The target was a glyoxalase from Tessaracoccus.

Target sequence: MRIAMVSIHVTEPAHAYRFYTEVLGFETSLALPESDVFVVNAPGQDLGLLLEPSDSALGEEYRSGLRAAGIPVLVMSTDTLFSDIERLRAEGVHFVGDVFRDASGEAINFSDSVGNLIQLHQGAL

Starting minibinder sequence: MSRERLRREIRRDIALARVVGGPEVDPDVIELLSSFLAHGRLDADPEDEDEIIAELEAALERLEREPGGSADLIEAVEALIEFFREQRRRR

Structure prediction before any mutation:
């Protein structure tokens, strides 16, 4: 079994689509701008990320609850944490807190600008 | 089924059909289905309901004839047909 698709709730799907593709470098699986339907995937990863509008009571409660609790909706893995931080800062990405370390490696959180926190994590090697 | 739940299900069916089936999955049916997520087509006037049902039935017939037709797209079209048939019955 493989995970084919997951969804996250975002405040503005079209803005989320631009952030994930233009800033994070994700690829487009589906873009229907008139209908606010967007699916993206990380380069070389066979996993769709559906950028769902948080316009239902359940979706908004879930998204805003995670955000208020400081819980990242996603964890992204990288081999080049500090150069990614430099690039993303230069693109205007808002980082939340400092780089932190534990037994699993090093990580930092950032805002996806559409109502979520994302964790960027580099494993210990 | 509420309109909000139906929109969410259609969106997920379109997305899953594209992720599993790739870029060549029936783009005309995907565009038809996506039109019900925009511009209030789920709130269509009663006089338009028969035309909408006929359009959806034609799409369903095409999907069922095609080798490898997406089960997710078929389910979405069927859900819309039942939605509009139920709306018509309640009048």
């Amino acid at each position: 079994m493989r995970i084919a698709m997951v969804s996250i709730h975002v405040t503005e799907p079209a803005h989320a689509y631009r952030f994930y593709t233009e800033v994070l470098g994700f690829e487009t699986s589906l873009a229907l701008p008139e209908s606010d339907v967007f699916v993206v995937n990380a380069p070389g990863q066979d996993l769709g990320l559906l950028l769902e509008p948080s316009d239902s009571a359940l979706g908004e409660e879930y998204r805003s609850g995670l955000r208020a609790a400081g819980i990242p909706v996603l964890v992204m893995s990288t081999d080049t944490l500090f150069s990614d931080i430099e690039r993303l800062r230069a693109e205007g990405v808002h980082f939340v807190g400092d780089v932190f370390r534990d037994a699993s490696g090093e990580a930092i959180n950032f805002s996806d600008s559409v109502g979520n926190l994302i964790q960027l994590h580099q494993g210990a090697l | 089924m509420s309109r909000e739940r139906l929109r969410r299900e259609i969106r997920r069916d379109i997305a899953l059909a594209r992720v599993v089936g790739g870029p060549e999955v029936d783009p005309d049916v995907i565009e038809l289905l996506s039109s019900f997520l925009a511009h209030g087509r789920l709130d269509a006037d009663p006089e338009d309901e028969d035309e909408i049902i006929a359009e959806l039935e034609a799409a369903l017939e095409r999907l069922e004839r095609e080798p490898g037709g997406s089960a997710d797209l078929i389910e979405a079209v069927e859900a819309l047909i039942e939605f509009f048939r139920e709306q018509r019955r309640r009048r």

All structures and binding effects described here were predicted by computation, and none was measured in a laboratory.

According to the structural model, the first round's binder substitutions, I14→K + R18→S + S35→V, greatly decreased binding relative to the starting design. In the binder's first helix, I14 had grazed target L30 and L32, and R18 had rested against target L30. Binder S35, in the second helix, had no steady partner. The variant could not be placed reliably. A charge beside the leucines or the shortening of position 18 may have hurt, but neither was tested alone.

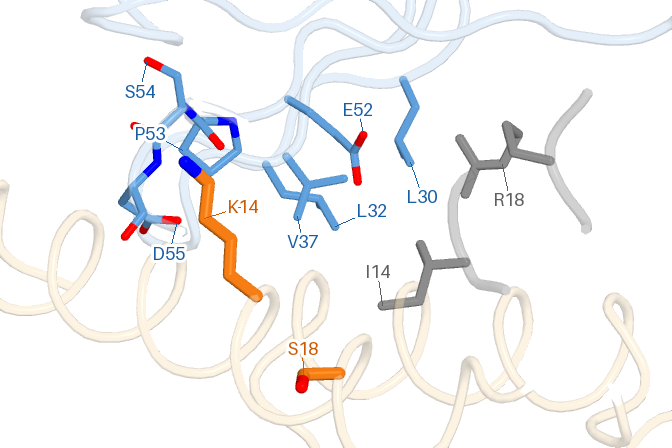
Binder R18→S and I14→K laid onto the earlier pose near target L30, L32 and V37, with old side chains in gray, new ones in orange and target residues in blue. In every panel, a dashed line is a polar contact in that particular model; the text follows the consensus of the predictions, so the two can differ.

Predicted binding after I14→L + D26→S + A38→S was on par with that of the working design, still the starting sequence, which was retained. Binder L14 brushed target L30 and L32 as isoleucine had, S38 kept a faint touch on target E34 and S35, and loop position 26 stayed clear of the target. Similar size and greasiness probably let leucine stand in for isoleucine.

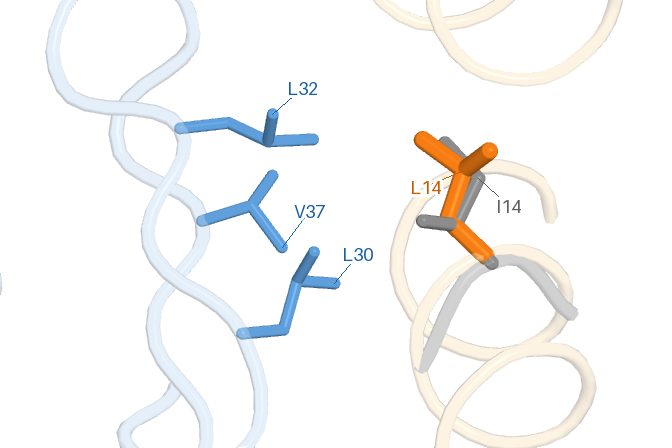
Binder I14→L beside target L30, L32 and V37.

Benchmarked against the working design, the L37→E variant ranked lower for predicted binding. The glutamate, in the binder's second helix, still lay against target S35. Binder R11 gained a salt bridge to target D55 and binder A38 settled against target E34, but R11 left target L50, and binder S34 lost its backbone hydrogen bond with target S35. A negative charge may have been unwelcome so near the target's acidic E34 and D36.

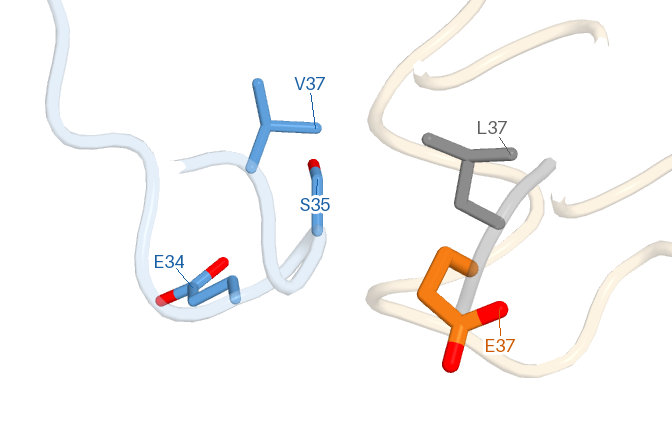
Binder L37→E with target E34, S35 and V37.

The R11→F variant was compared with the working design, and its predicted binding was judged worse. From the first helix, binder R11 had lain across target V37, L50 and P53 while forming a salt bridge with target E52. Phenylalanine touched all these residues but could not pair with the charge, and the hydrogen bond from binder S34 to target S35 also disappeared. Arginine's greasy stem and charged tip seemed to suit this mixed surface better than a ring.

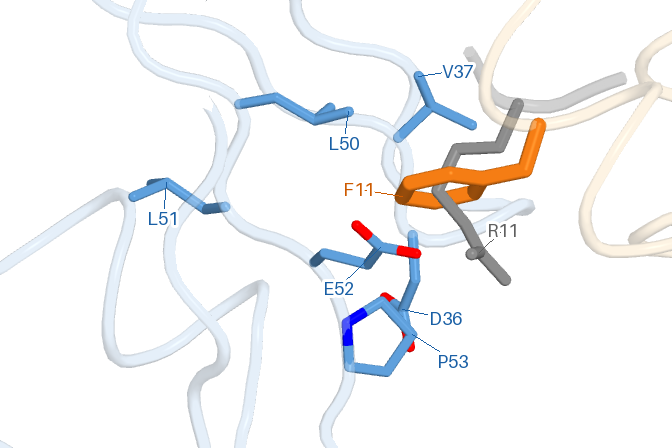
Binder R11→F among target V37, L50, E52 and P53.

Variant E4→Q behaved in the model as a binder equivalent to the working design and was not adopted. Near the start of the first helix, binder Q4 kept the glutamate's contact with target S56 and added a hydrogen bond to the backbone of target D55, while binder A38 came against target E34. At an interface edge, a new hydrogen bond may merely replace one made with water.

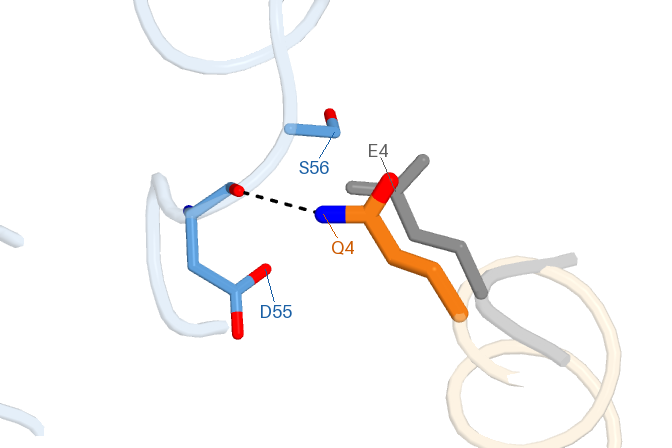
Binder E4→Q next to target D55 and S56.

The model indicated that R8→M + R11→N + A15→D sharply decreased binding. Binder R8 had only skimmed target E52 and S56, but R11 had held the salt bridge to target E52, and A15 had nestled against target M5 and L50. No dependable pose emerged. Removing positive charges near an acidic residue and placing aspartate on a hydrophobic patch were both plausible causes.

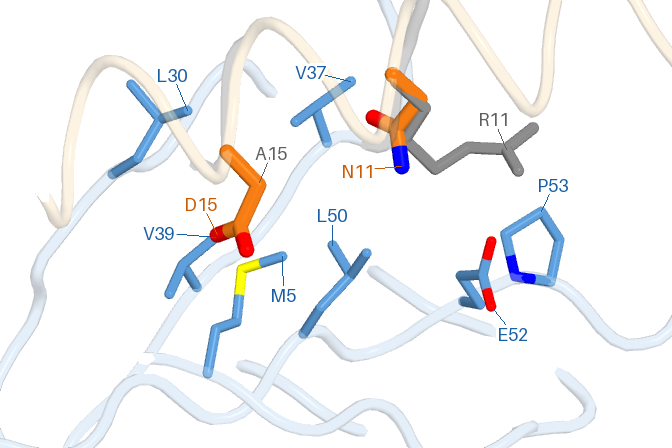
Binder A15→D and R11→N laid onto the earlier pose near target M5, L50, E52 and P53.

Modelled binding after R8→Y + I30→Y was far worse than that of the working design. Both binder residues had been marginal contacts, R8 with target E52 and S56, and I30, in the second helix, with target L32. The variant's placement was uncertain, and such light contacts did not explain so large a drop. The bulky rings may have crowded the interface or disturbed the binder's own helices.

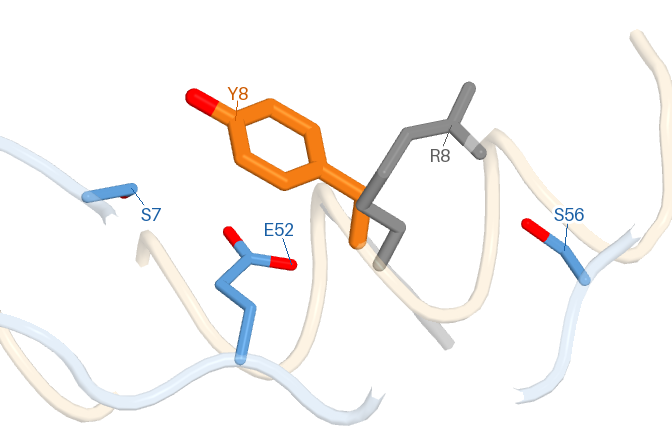
Binder R8→Y near target S7, E52 and S56.

Set against the working design, the R18→W variant ranked higher for predicted binding. Binder R18 had leaned on target L30 alone. Tryptophan covered both S29 and L30 on that target strand and hydrogen-bonded to S29, including its backbone, although binder R11 slipped off target L50. A broad ring bearing an NH donor probably suited a site where a leucine adjoined polar groups. This variant became the working design.

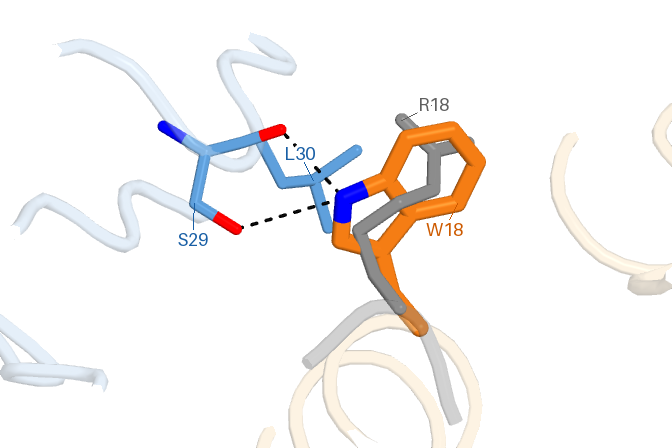
Binder R18→W against target S29 and L30.

When the I14→F variant was assessed against the new working design, its predicted binding was judged much worse. Binder I14 had lightly touched target L30, L32 and V37. Phenylalanine pressed more firmly on target L32, but binder W18 lost its packing and a hydrogen bond with target S29, and binder V19 lost target M5. The ring apparently acted as a wedge, improving its own contact at its neighbours' expense.

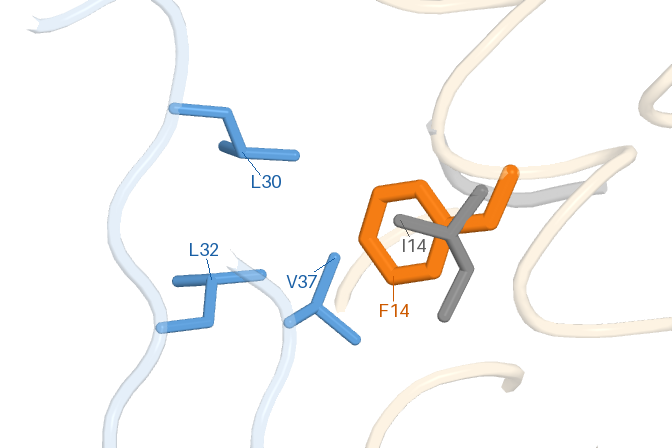
Binder I14→F facing target L30, L32 and V37.

Variant L37→R + A38→L behaved in the model as a severely compromised binder. In the binder's second helix, L37 had sat against target S35, and A38 had just reached target E34. The model found no trustworthy arrangement for the variant. Arginine might have been expected to suit the nearby acids, but both substitutions added length or bulk, which this small target helix may not have accommodated.

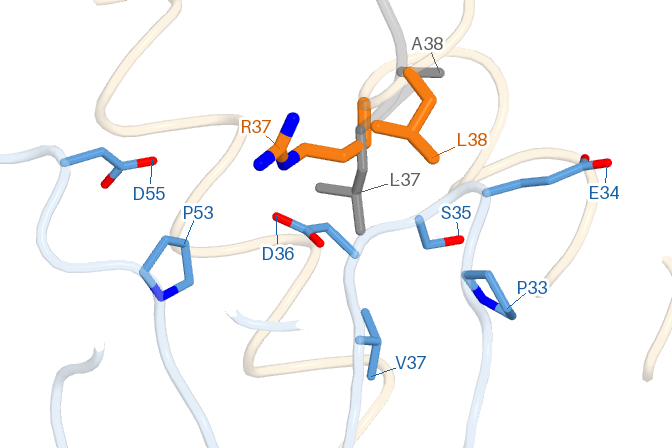
Binder L37→R and A38→L near target E34, S35, D36 and V37.

According to the prediction, I14→V + I30→A + A38→L greatly decreased binding. Binder I14 had skirted target L30, L32 and V37, binder I30 target L32, and binder A38 target E34. Again the complex could not be modelled with confidence. Trimming the isoleucines may have left a hydrophobic gap. A38→L was shared with the previous round, which made it a suspect without establishing its role.

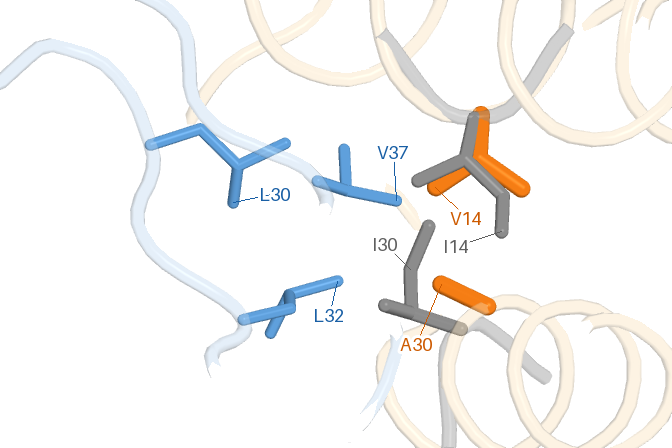
Binder I14→V and I30→A near target L30, L32 and V37.

Computed binding after E4→S + S34→A + L37→I was better than that of the working design, and all three substitutions were carried forward. Binder position 4 gave up a slight contact with target D55. Binder A34 kept the hydrogen bond to target S35, which used the backbone and so needed no serine hydroxyl, and binder I37 still met target S35. These contacts did not account for the gain. Less repulsion from target D55 or alanine's preference for helices might have contributed.

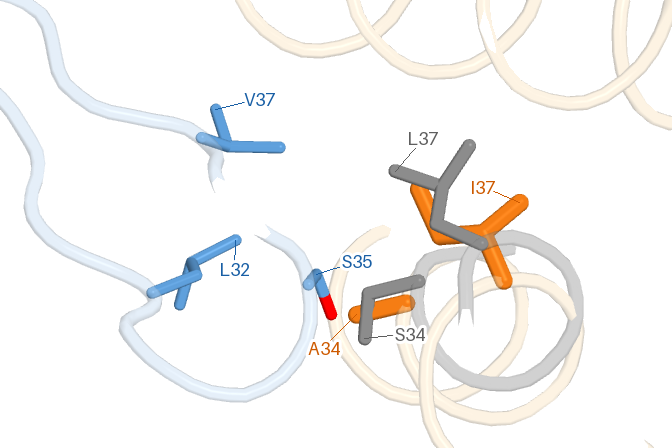
Binder S34→A and L37→I with target L32, S35 and V37.

Compared with the updated working design, the R8→Q + A38→T + H39→N variant ranked lower for predicted binding. By then, binder R8 lay against target D55 and S56 and formed a salt bridge with D55, whereas glutamine offered only a hydrogen bond to S56. Binder T38 extended its contact from target E34 to S35, and binder N39 lost the histidine's faint touch on E34. Binder R11's salt bridge to target D55 and binder A34's hydrogen bond to target S35 vanished too. Weaker charge pairing was one likely contributor.

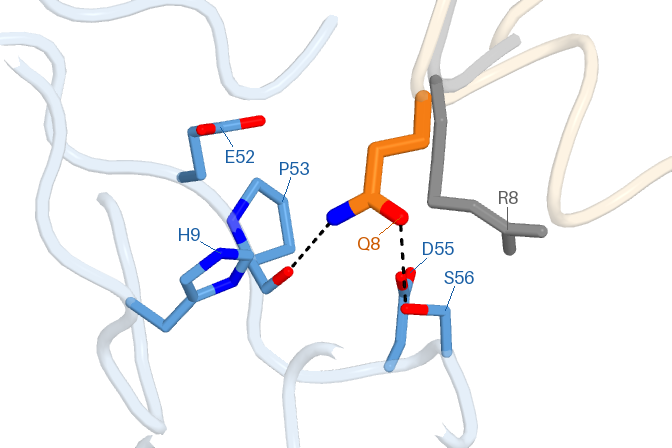
Binder R8→Q near target E52, P53, D55 and S56.

The A15→E variant was weighed against the working design, and its predicted binding was judged far worse. Binder A15 had tucked its methyl group against target M5 and L50, and with glutamate there the model could not settle on a pose. This single substitution echoed the earlier variant containing A15→D, suggesting that the snug hydrophobic site could not accept a larger, negatively charged side chain.

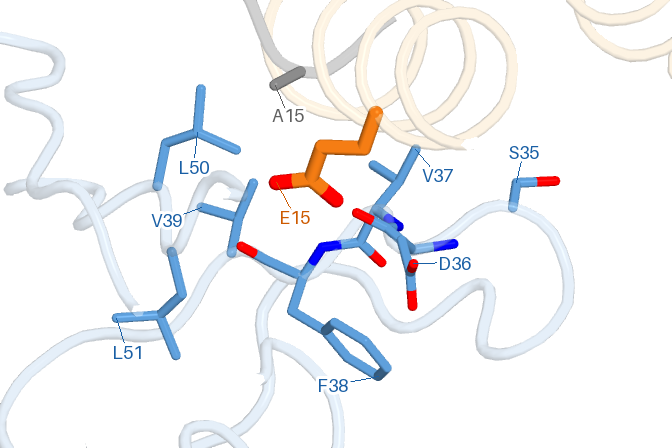
Binder A15→E laid onto the earlier pose near target V37, V39 and L50.

Variant E24→R + D28→E behaved computationally as an improved binder and became the working design. Neither binder position 24, in a loop, nor position 28, in the second helix, held a steady contact with the target before or after, so contacts gave no explanation. A less negative binder may have suited the acidic target, or glutamate may have supported the helix better than aspartate.

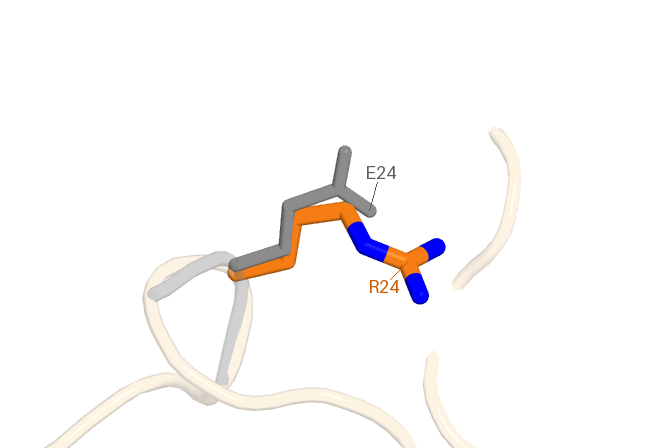
Binder E24→R, with no target residue near enough to be drawn.

In the structural model, R12→L + A38→S decreased binding. Binder R12, in the first helix, had formed a salt bridge with target E52, and leucine replaced it with only glancing contacts to target M5 and L50. Binder S38 lay against target E34 as alanine had. Since A38→S had appeared in an earlier neutral variant, the lost salt bridge was the likelier cause, though it was not isolated.

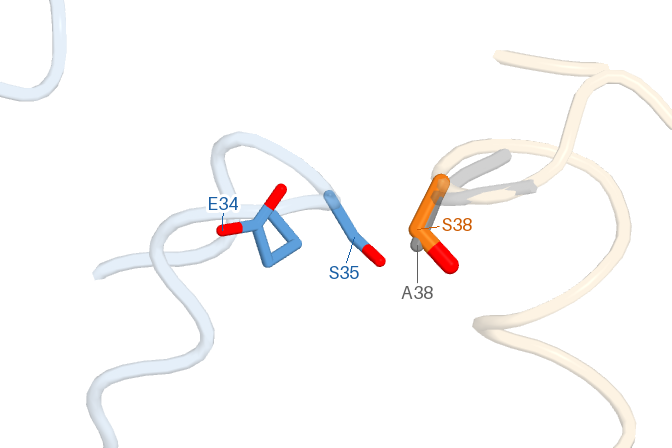
Binder A38→S beside target E34 and S35.

Predicted binding after R8→A + R11→A + W18→H was far worse than that of the working design. Binder A8 lost the arginine's hold on target D55 and S56, salt bridge included. Binder R11 had by then been hydrogen-bonding to the backbone of target S35 and lying across target D36, V37 and P53, whereas alanine scarcely reached V37. Binder H18 preserved tryptophan's contacts with target S29 and L30, hydrogen bonds included. This pointed toward the missing arginines, although histidine's smaller ring may also have mattered.

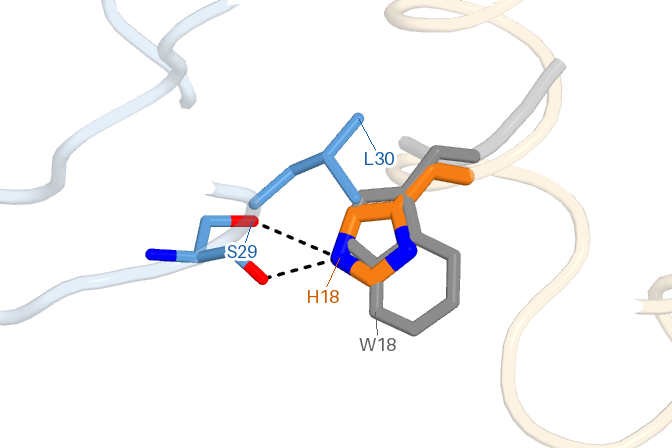
Binder W18→H against target S29 and L30.

Benchmarked against the working design, the V19→A + H39→N variant ranked far lower for predicted binding. Binder V19, in the first helix, had covered target A4 and M5, but alanine reached only M5. Binder N39 again lost the slight contact with target E34. Reduced hydrophobic cover was a reasonable explanation, but H39→N occurred only in variants that fared worse, so the blame could not be divided.

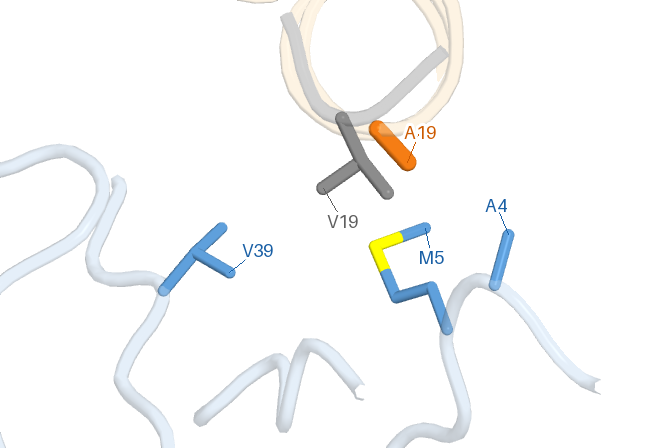
Binder V19→A near target A4, M5 and V39.

The best design overall carried E4→S + R18→W + E24→R + D28→E + S34→A + L37→I. It was predicted to bind far better than the starting design, with a confidently modelled interface.

Final minibinder sequence: MSRSRLRREIRRDIALAWVVGGPRVDPEVIELLASFIAHGRLDADPEDEDEIIAELEAALERLEREPGGSADLIEAVEALIEFFREQRRRR

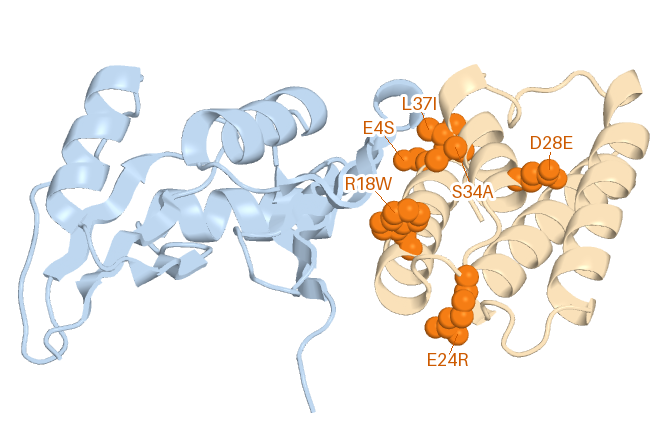
The whole final complex, with the target in pale blue, the binder in pale orange and side chains that differ from the start as orange spheres.

The predictions favored a binder whose first helix carried most of the interface, with arginines at positions 8, 11 and 12. Binder R8 paired with target D55, R12 paired with target E52, and R11 spanned target D36, V37 and P53 while hydrogen-bonding to the backbone of target S35. Further along, they favored hydrophobic residues of matched size: a small A15 against target L50, L16 against target M5, V19 over target A4 and M5, and isoleucine or leucine at position 14. At binder position 18, they preferred tryptophan, which could both cover target L30 and donate a hydrogen bond to target S29.

On the second helix, the predictions favored a backbone hydrogen bond from position 34 to target S35, an aliphatic residue at 37 beside it, and a small residue at 38 facing target E34. They disfavored acids at binder positions 15 and 37 and phenylalanine at 11 or 14. Less certainly, because the substitutions came in groups, they also disfavored removing the interface arginines at 8 and 12, shrinking V19, or replacing I30, H39 or, with leucine, A38.